# Side-chain swaps in a minibinder against RimM

The target is the PRC barrel domain of ribosome maturation factor RimM from *Bifidobacterium longum*: ADEWYPKDLIGLEARLVEGNGLGLPAGQVVGKVVDVVDSPAQSLLKIRLTEPVVTGQNSKGEDVVEKTALVPFVEALVPDIDLEEQYLTLDPPGGL

The starting binder has 64 residues: MEREREREERNRKHKKIKLGKQTVEAAIEAALALAKKNGNDSLLREFLSFLFLLRAFFKKKKKK

Structure prediction before any mutation:
Amino acid sequence: ADEWYPKDLIGLEARLVEGNGLGLPAGQVVGKVVDVVDSPAQSLLKIRLTEPVVTGQNSKGEDVVEKTALVPFVEALVPDIDLEEQYLTLDPPGGL
Amino acid sequence: MEREREREERNRKHKKIKLGKQTVEAAIEAALALAKKNGNDSLLREFLSFLFLLRAFFKKKKKK
Repeated sequence: ADEWYPKDLIGLEARLVEGNGLGLPAGQVVGKVVDVVDSPAQSLLKIRLTEPVVTGQNSKGEDVVEKTALVPFVEALVPDIDLEEQYLTLDPPGGL
Repeated sequence: MEREREREERNRKHKKIKLGKQTVEAAIEAALALAKKNGNDSLLREFLSFLFLLRAFFKKKKKK
């Protein structure tokens, strides 16, 4: 199936894909889905991160930290969704 | 008797979203276009967080 209800996605744990081709530790938790941004062009998952991410610095040189991330809802980035175990997987793109 | 706003809200809550088949690069471009079209810096910043998240995991892998 390639269609999902937002209510079923919200609350899922976000994990790195198992057996990823990059050799990253399988199943590492990166966050939890807290919202779905619905768009005709590209739906996005909003994920609350377990470790906030520094995305830059403000004009005072202070780190700008984001606690959430928007992940495009595409098979290449989200290969697995498991509603029984309550998680989905993220597959980092190769060559980054 | 049915209000259009209530029907739209009910449809939105029961509507499935589709898992896309496009490449990561195409998905990134579409998400950026969405953020720019809406003029919403918050969406852009949160999307940037995703890209930095990927970079952070890449650094951890590289050290192994």

The binder's loop at positions 16–22 lies against target residues 2–5 and 73–75. Its second helix meets target Gln42 and Pro72, and its third runs past target residues 66–72 toward Pro92. All structures and binding outcomes here are computed, not measured.

Each round alters the running best. Swapped residues belong to the binder, and the partners they contact belong to the target.

## Round 1: L34F/F57L

Leu34, in the second helix, rests on target Ser39. Phe57, in the third, lies against target Leu16 and Val30. Is this variant predicted to bind more tightly or more loosely than the start?

More tightly, and it becomes the running best. Phe34 reaches target Pro40 as well as Ser39, while Leu57 shifts to target Leu24 and Pro92. Either the broader ring or the relocated hydrophobic contact could be responsible.

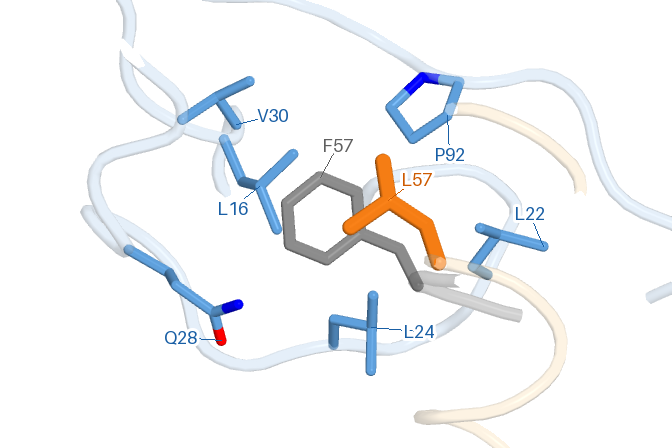
F57L near target Leu16, Leu24, Val30 and Pro92, with the old side chain gray, the new one orange and target residues blue. Dashes in these pictures mark polar contacts in a single prediction; some don't hold up in repeat predictions, and the text doesn't count them.

## Round 2: H14R/E46R

His14, in the first helix, grazes target Tyr5. Glu46, in the third, forms a salt bridge with target Lys46 and hydrogen bonds with Thr68 and the Leu70 backbone. Do these swaps leave predicted binding unchanged?

No, it goes down. Arg14 remains marginal. Arg46 keeps the backbone bond but loses the other two links and brings positive charge near target Lys46, the likelier cause.

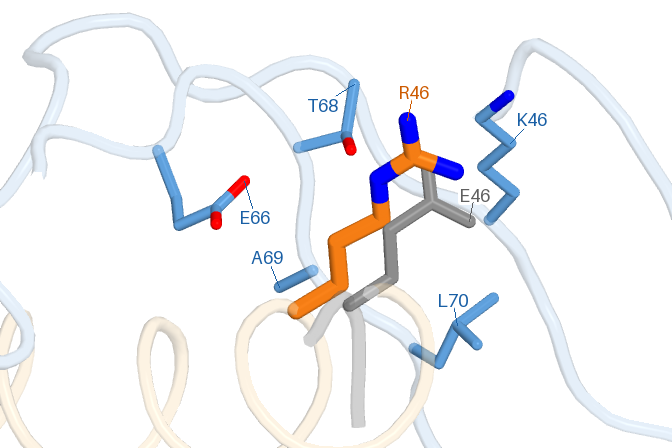
E46R beside target Lys46, Thr68 and Leu70.

## Round 3: Q22D/K60P

Loop residue Gln22 hydrogen-bonds to target Gln42 and touches Val74. Lys60, late in the third helix, pairs with target Glu51. How does modelled binding respond?

It is impaired. The shorter Asp22 hardly reaches the target, and Pro60 makes no lasting contact. Proline may also disturb the helix end.

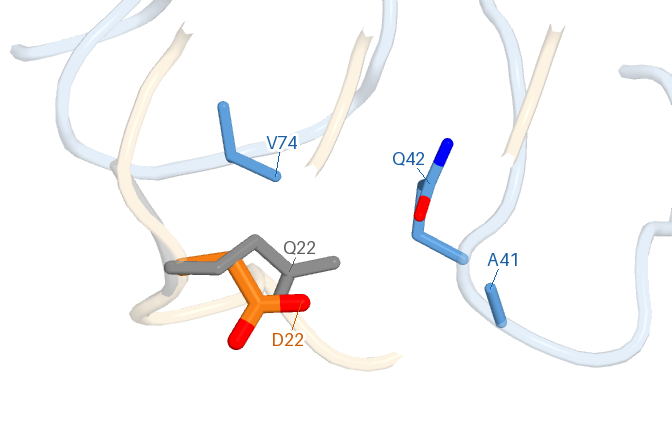
Q22D near target Ala41, Gln42 and Val74.

## Round 4: Q22E/A31N

Gln22, partner of target Gln42, changes again, along with Ala31, which skims target Gln42 and Leu44 from the second helix. Is the expected binding tighter or looser?

Neither; it roughly matches the running best, which stays. Glu22 loses the hydrogen bond, but Asn31 bonds to target Ser39 and Gln42, perhaps compensating.

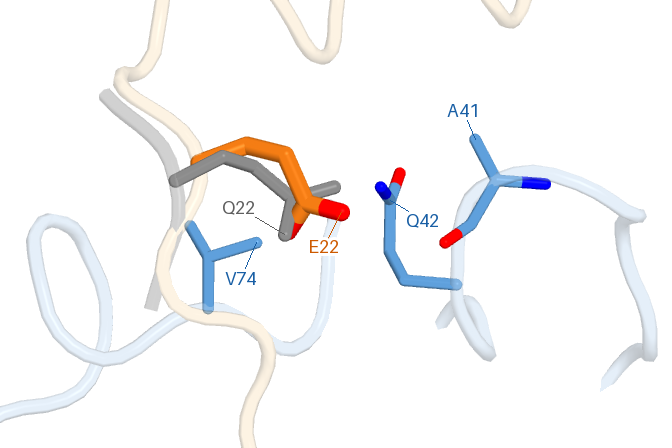
Q22E near target Ala41, Gln42 and Val74.

## Round 5: K13N/L19M

Lys13, in the first helix, only brushes the target around Lys7. Loop residue Leu19 nestles against target Trp4, residues 73–75 and Val78. Is computed binding unaffected?

No, it falls. Met19 keeps those partners and adds a backbone bond to target Asp2, while Asn13 stays peripheral. Binder Leu57 loses target Pro92, but the contacts offer no clear explanation.

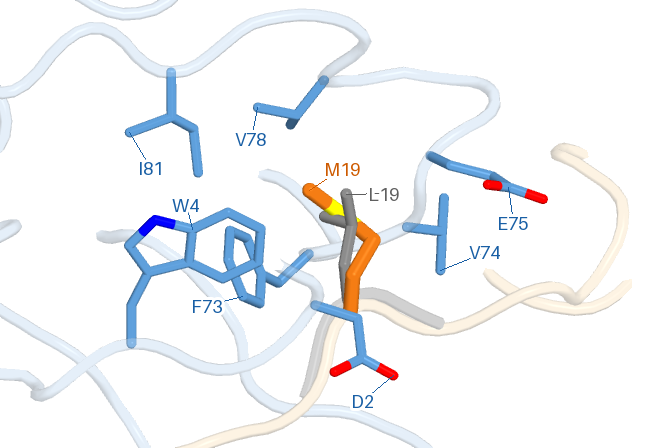
L19M among target Asp2, Trp4, Phe73 and Val78.

## Round 6: G20N

Gly20, in the loop, makes backbone hydrogen bonds with target Phe73 and Glu75. What is the predicted effect of giving it a side chain?

Binding is impaired. Asn20 retains both bonds and adds one to the backbone of target Ala41, but binder Lys21 loses its salt bridge to target Glu75. The loop may need glycine's small size or flexibility to seat its neighbours.

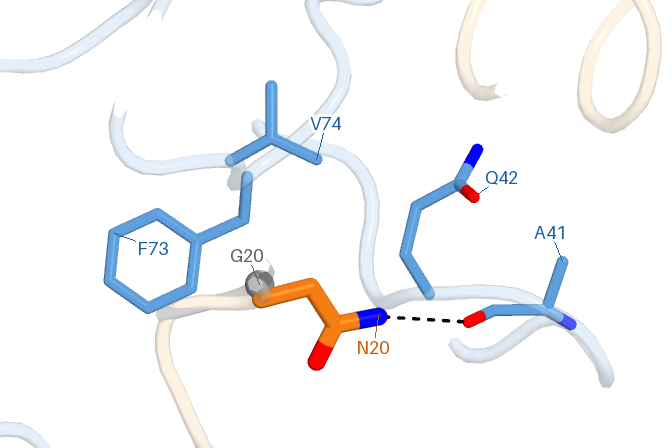
G20N near target Ala41, Gln42, Phe73 and Val74.

## Round 7: K16E/E46K

Loop residue Lys16 lies across target Glu3, Trp4 and Tyr5, while Glu46 pairs with target Lys46. With both charges reversed, is the modelled binder tighter or looser?

Much looser. Glu16 puts negative charge beside target Glu3. The binder's new Lys46 pairs with target Glu66 instead, and binder Arg45 loses its own bridge to that residue. Both reversals plausibly upset the charge matching.

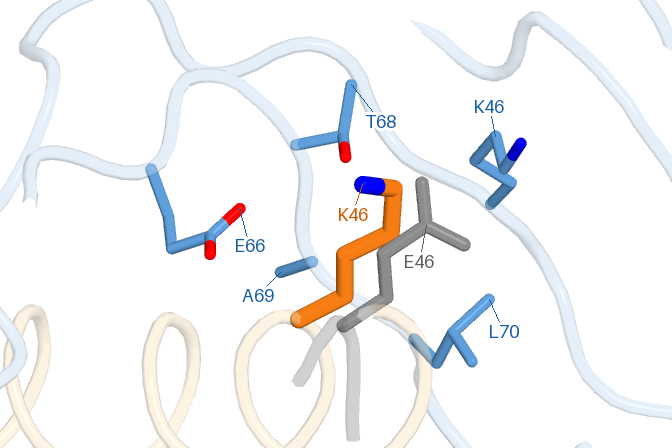
E46K near target Lys46, Glu66, Thr68 and Leu70.

## Round 8: K61G

Lys61, at the end of the third helix, leans on target Leu22. Does removing its side chain leave predicted binding unchanged?

No, it goes up, giving a new running best. Gly61 makes only glancing contact with target Leu22 and Leu24, so added packing cannot explain the gain. A long, charged side chain may be unwelcome beside these leucines.

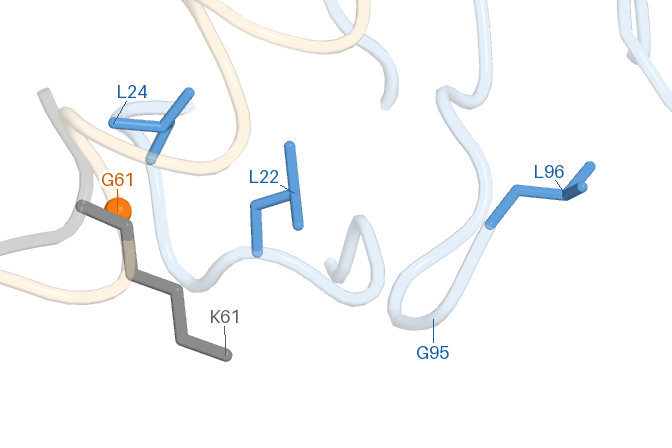
K61G near target Leu22, Leu24 and Leu96.

## Round 9: K18R/L19E

In the loop, Lys18 forms a salt bridge with target Glu3, and Leu19 contacts target Trp4 and residues 73–75. How would you characterise the computed outcome?

Impaired binding. Arg18 bridges to both target Asp2 and Glu3, but Glu19 loses Trp4 and sits close to Glu75. An acid in this largely hydrophobic spot, beside another acid, probably outweighs the extra bridge.

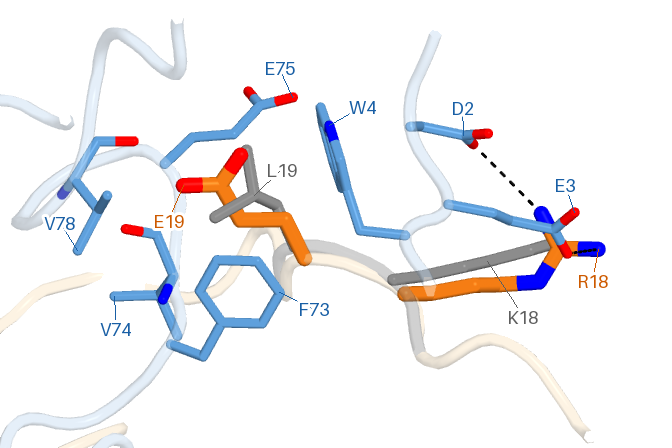
K18R and L19E near target Asp2, Glu3, Trp4, Phe73 and Glu75.

## Round 10: K13I/G61R

In the current model, Lys13 touches target Ile10 and pairs with Asp35, while Gly61 skims target Leu22 and Leu24. Is the variant expected to bind more tightly or more loosely?

More loosely. Ile13 trades the salt bridge for contacts with target Pro6 and Lys7, and Arg61 restores a long positive side chain against target Leu22. The latter echoes round 8, though either swap could contribute.

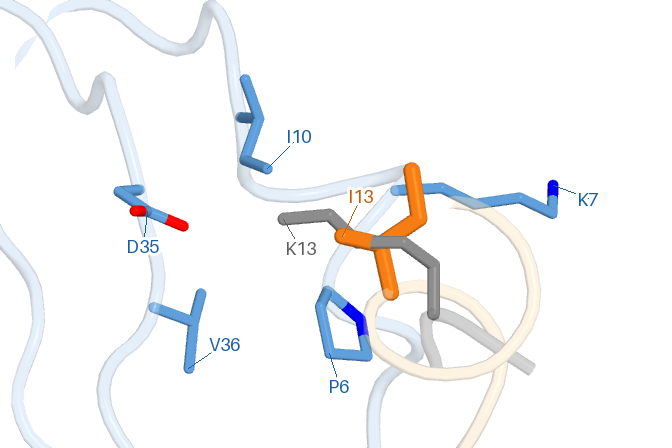
K13I near target Pro6, Lys7, Ile10 and Asp35.

## Round 11: L19I/L43F

Leu19 sits against target Trp4 and residues 73–75. Leu43, in the third helix, touches target Leu70. Does modelled binding stay the same?

No, it rises, and this becomes the running best. Ile19 keeps those partners and adds packing and a backbone bond with target Asp2. Phe43 spans target Val37, Leu44 and Leu70, and binder Phe47 now reaches Leu44 too. Fuller coverage of this hydrophobic patch is a plausible reason, although neither swap is tested alone.

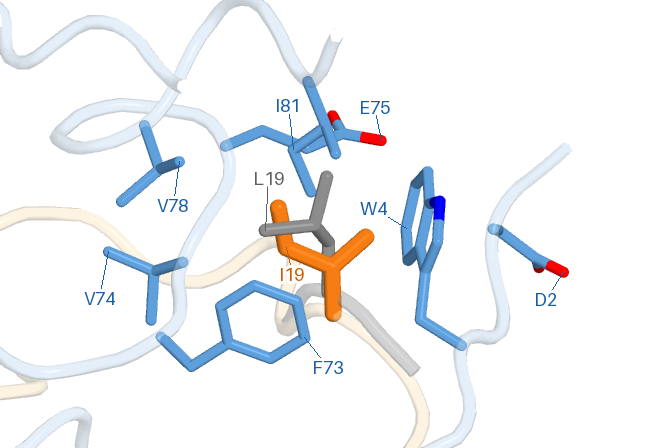
L19I among target Asp2, Trp4, Phe73 and Val74.

## Round 12: A30I/F47V

Ala30, in the second helix, grazes target Ala41 and Gln42. Phe47, in the third, covers target Leu44, Leu70 and Pro72. What happens to predicted binding?

It is essentially unchanged, so the running best stays. Val47 retains only target Leu70, while Ile30 settles against Gln42. The gain may offset the loss, or both may matter little.

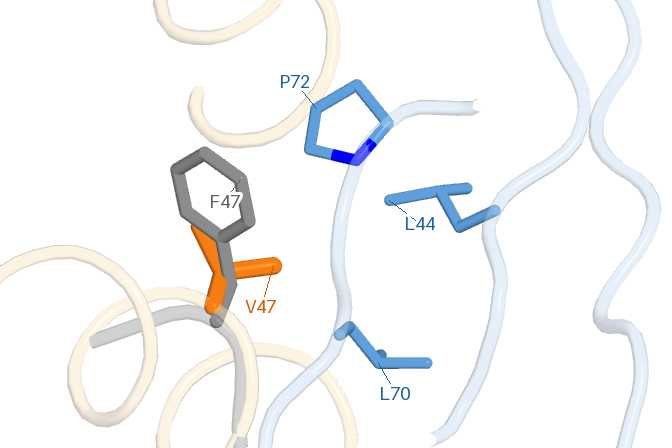
F47V beside target Leu44, Leu70 and Pro72.

## Round 13: K13Y/A27Q

Lys13 now only brushes target Pro6, Lys7 and Asp35. Ala27, in the second helix, rests on target Pro72, and its backbone bonds to Gln42. Is computed binding tighter or looser?

Far looser. Tyr13 hardly meets the target, while Gln27 contacts target Gln42, Pro72 and Val74. Meanwhile binder residues 14, 17 and 22 lose their links to target Lys7, Pro6 and Ala41, respectively. Extra bulk at position 27 may shift the binder, though Tyr13 could share the blame.

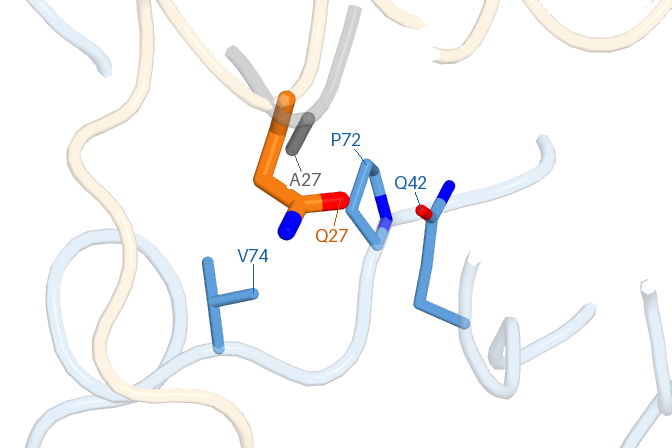
A27Q among target Gln42, Pro72 and Val74.

## Round 14: I17V/R45I

Loop residue Ile17 fits among target Pro6, Leu9, Ser43 and Phe73. Arg45, in the third helix, forms a salt bridge with target Glu66. Is expected binding unchanged?

No, it drops sharply. The shorter Val17 gains target Val36 but loses Pro6 and Leu9. Ile45 still touches target Glu66 but cannot pair with its charge. Both losses may count.

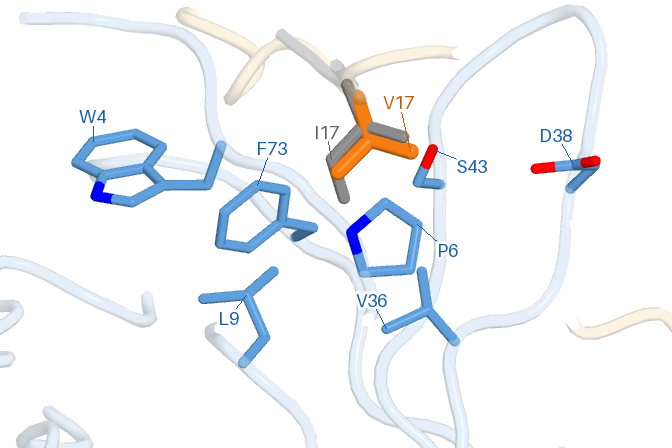
I17V near target Pro6, Leu9, Val36 and Phe73.

## Round 15: I19M/F58Y

Ile19 contacts target Asp2, Trp4 and residues 73–75. Phe58, in the third helix, lies on target Leu22 and Gly94. How does predicted binding fare?

It stays about level, and the running best is retained. Met19 exchanges packing on target Asp2 for Val78, and Tyr58 keeps the same partners. Methionine seems tolerable here, which cautions against blaming it alone for round 5.

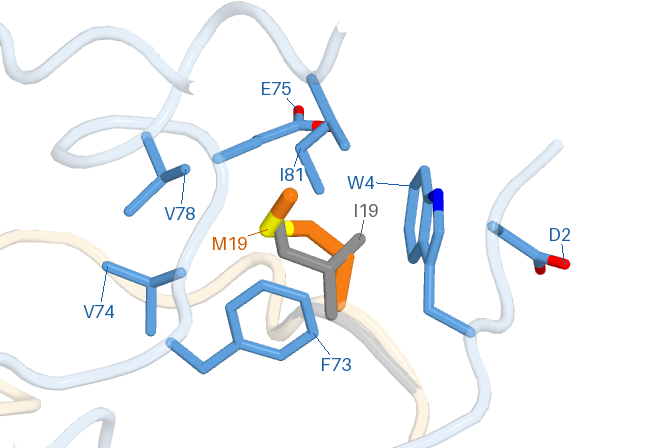
I19M among target Asp2, Trp4, Phe73 and Val78.

## Round 16: K13N/I17M

Lys13 remains on the fringe near target Lys7, while Ile17 contacts target Pro6, Leu9, Ser43 and Phe73. Is the modelled binder tighter or looser?

Neither, so the swaps are not kept. Asn13 touches target Lys7. Met17 keeps all of isoleucine's partners and adds target Val36, suggesting that it has the reach valine lacks.

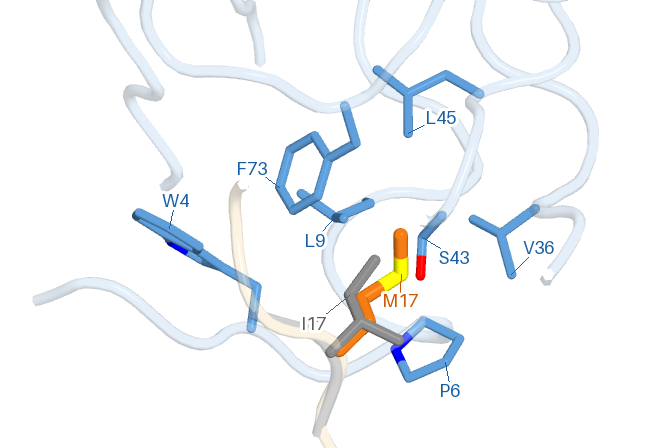
I17M near target Pro6, Leu9, Val36 and Phe73.

## The resulting design

The overall best comes from round 11 and carries L19I/L34F/L43F/F57L/K61G. It is predicted to bind far better than the start, with a confidently modelled interface.

Its sequence is: MEREREREERNRKHKKIKIGKQTVEAAIEAALAFAKKNGNDSFLREFLSFLFLLRALFKKGKKK

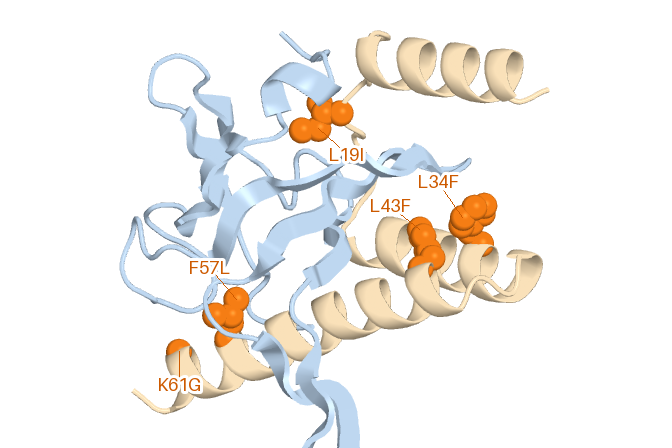
The final complex, with the target pale blue, the binder pale orange and side chains that differ from the start as orange spheres.

## What this target wants

The predictions favor a binder loop that hydrogen-bonds along the target's backbone, with isoleucine or methionine at positions 17 and 19 and glycine at 20. They also favor hydrophobic coverage from the helices: Phe34 against target Pro40, Phe43 across target Val37, Leu44 and Leu70, and Leu57 by target Leu24 and Pro92. Binder Phe50 and Leu54 add hydrophobic contacts but are never varied.

Charges do best when complementary: binder Lys16 and Lys18 near target Asp2 and Glu3, binder Lys21 with target Glu75, binder Arg45 with target Glu66, and binder Glu46 with target Lys46. Small residues appear to suit binder positions 27 and 61.

The models argue against acids at binder positions 16 and 19, positive charge at 46 or 61, a shorter side chain at 17, asparagine at 20 and bulk at 27. Only G20N and K61G are tested alone, so the other preferences are inferred from paired swaps and contacts.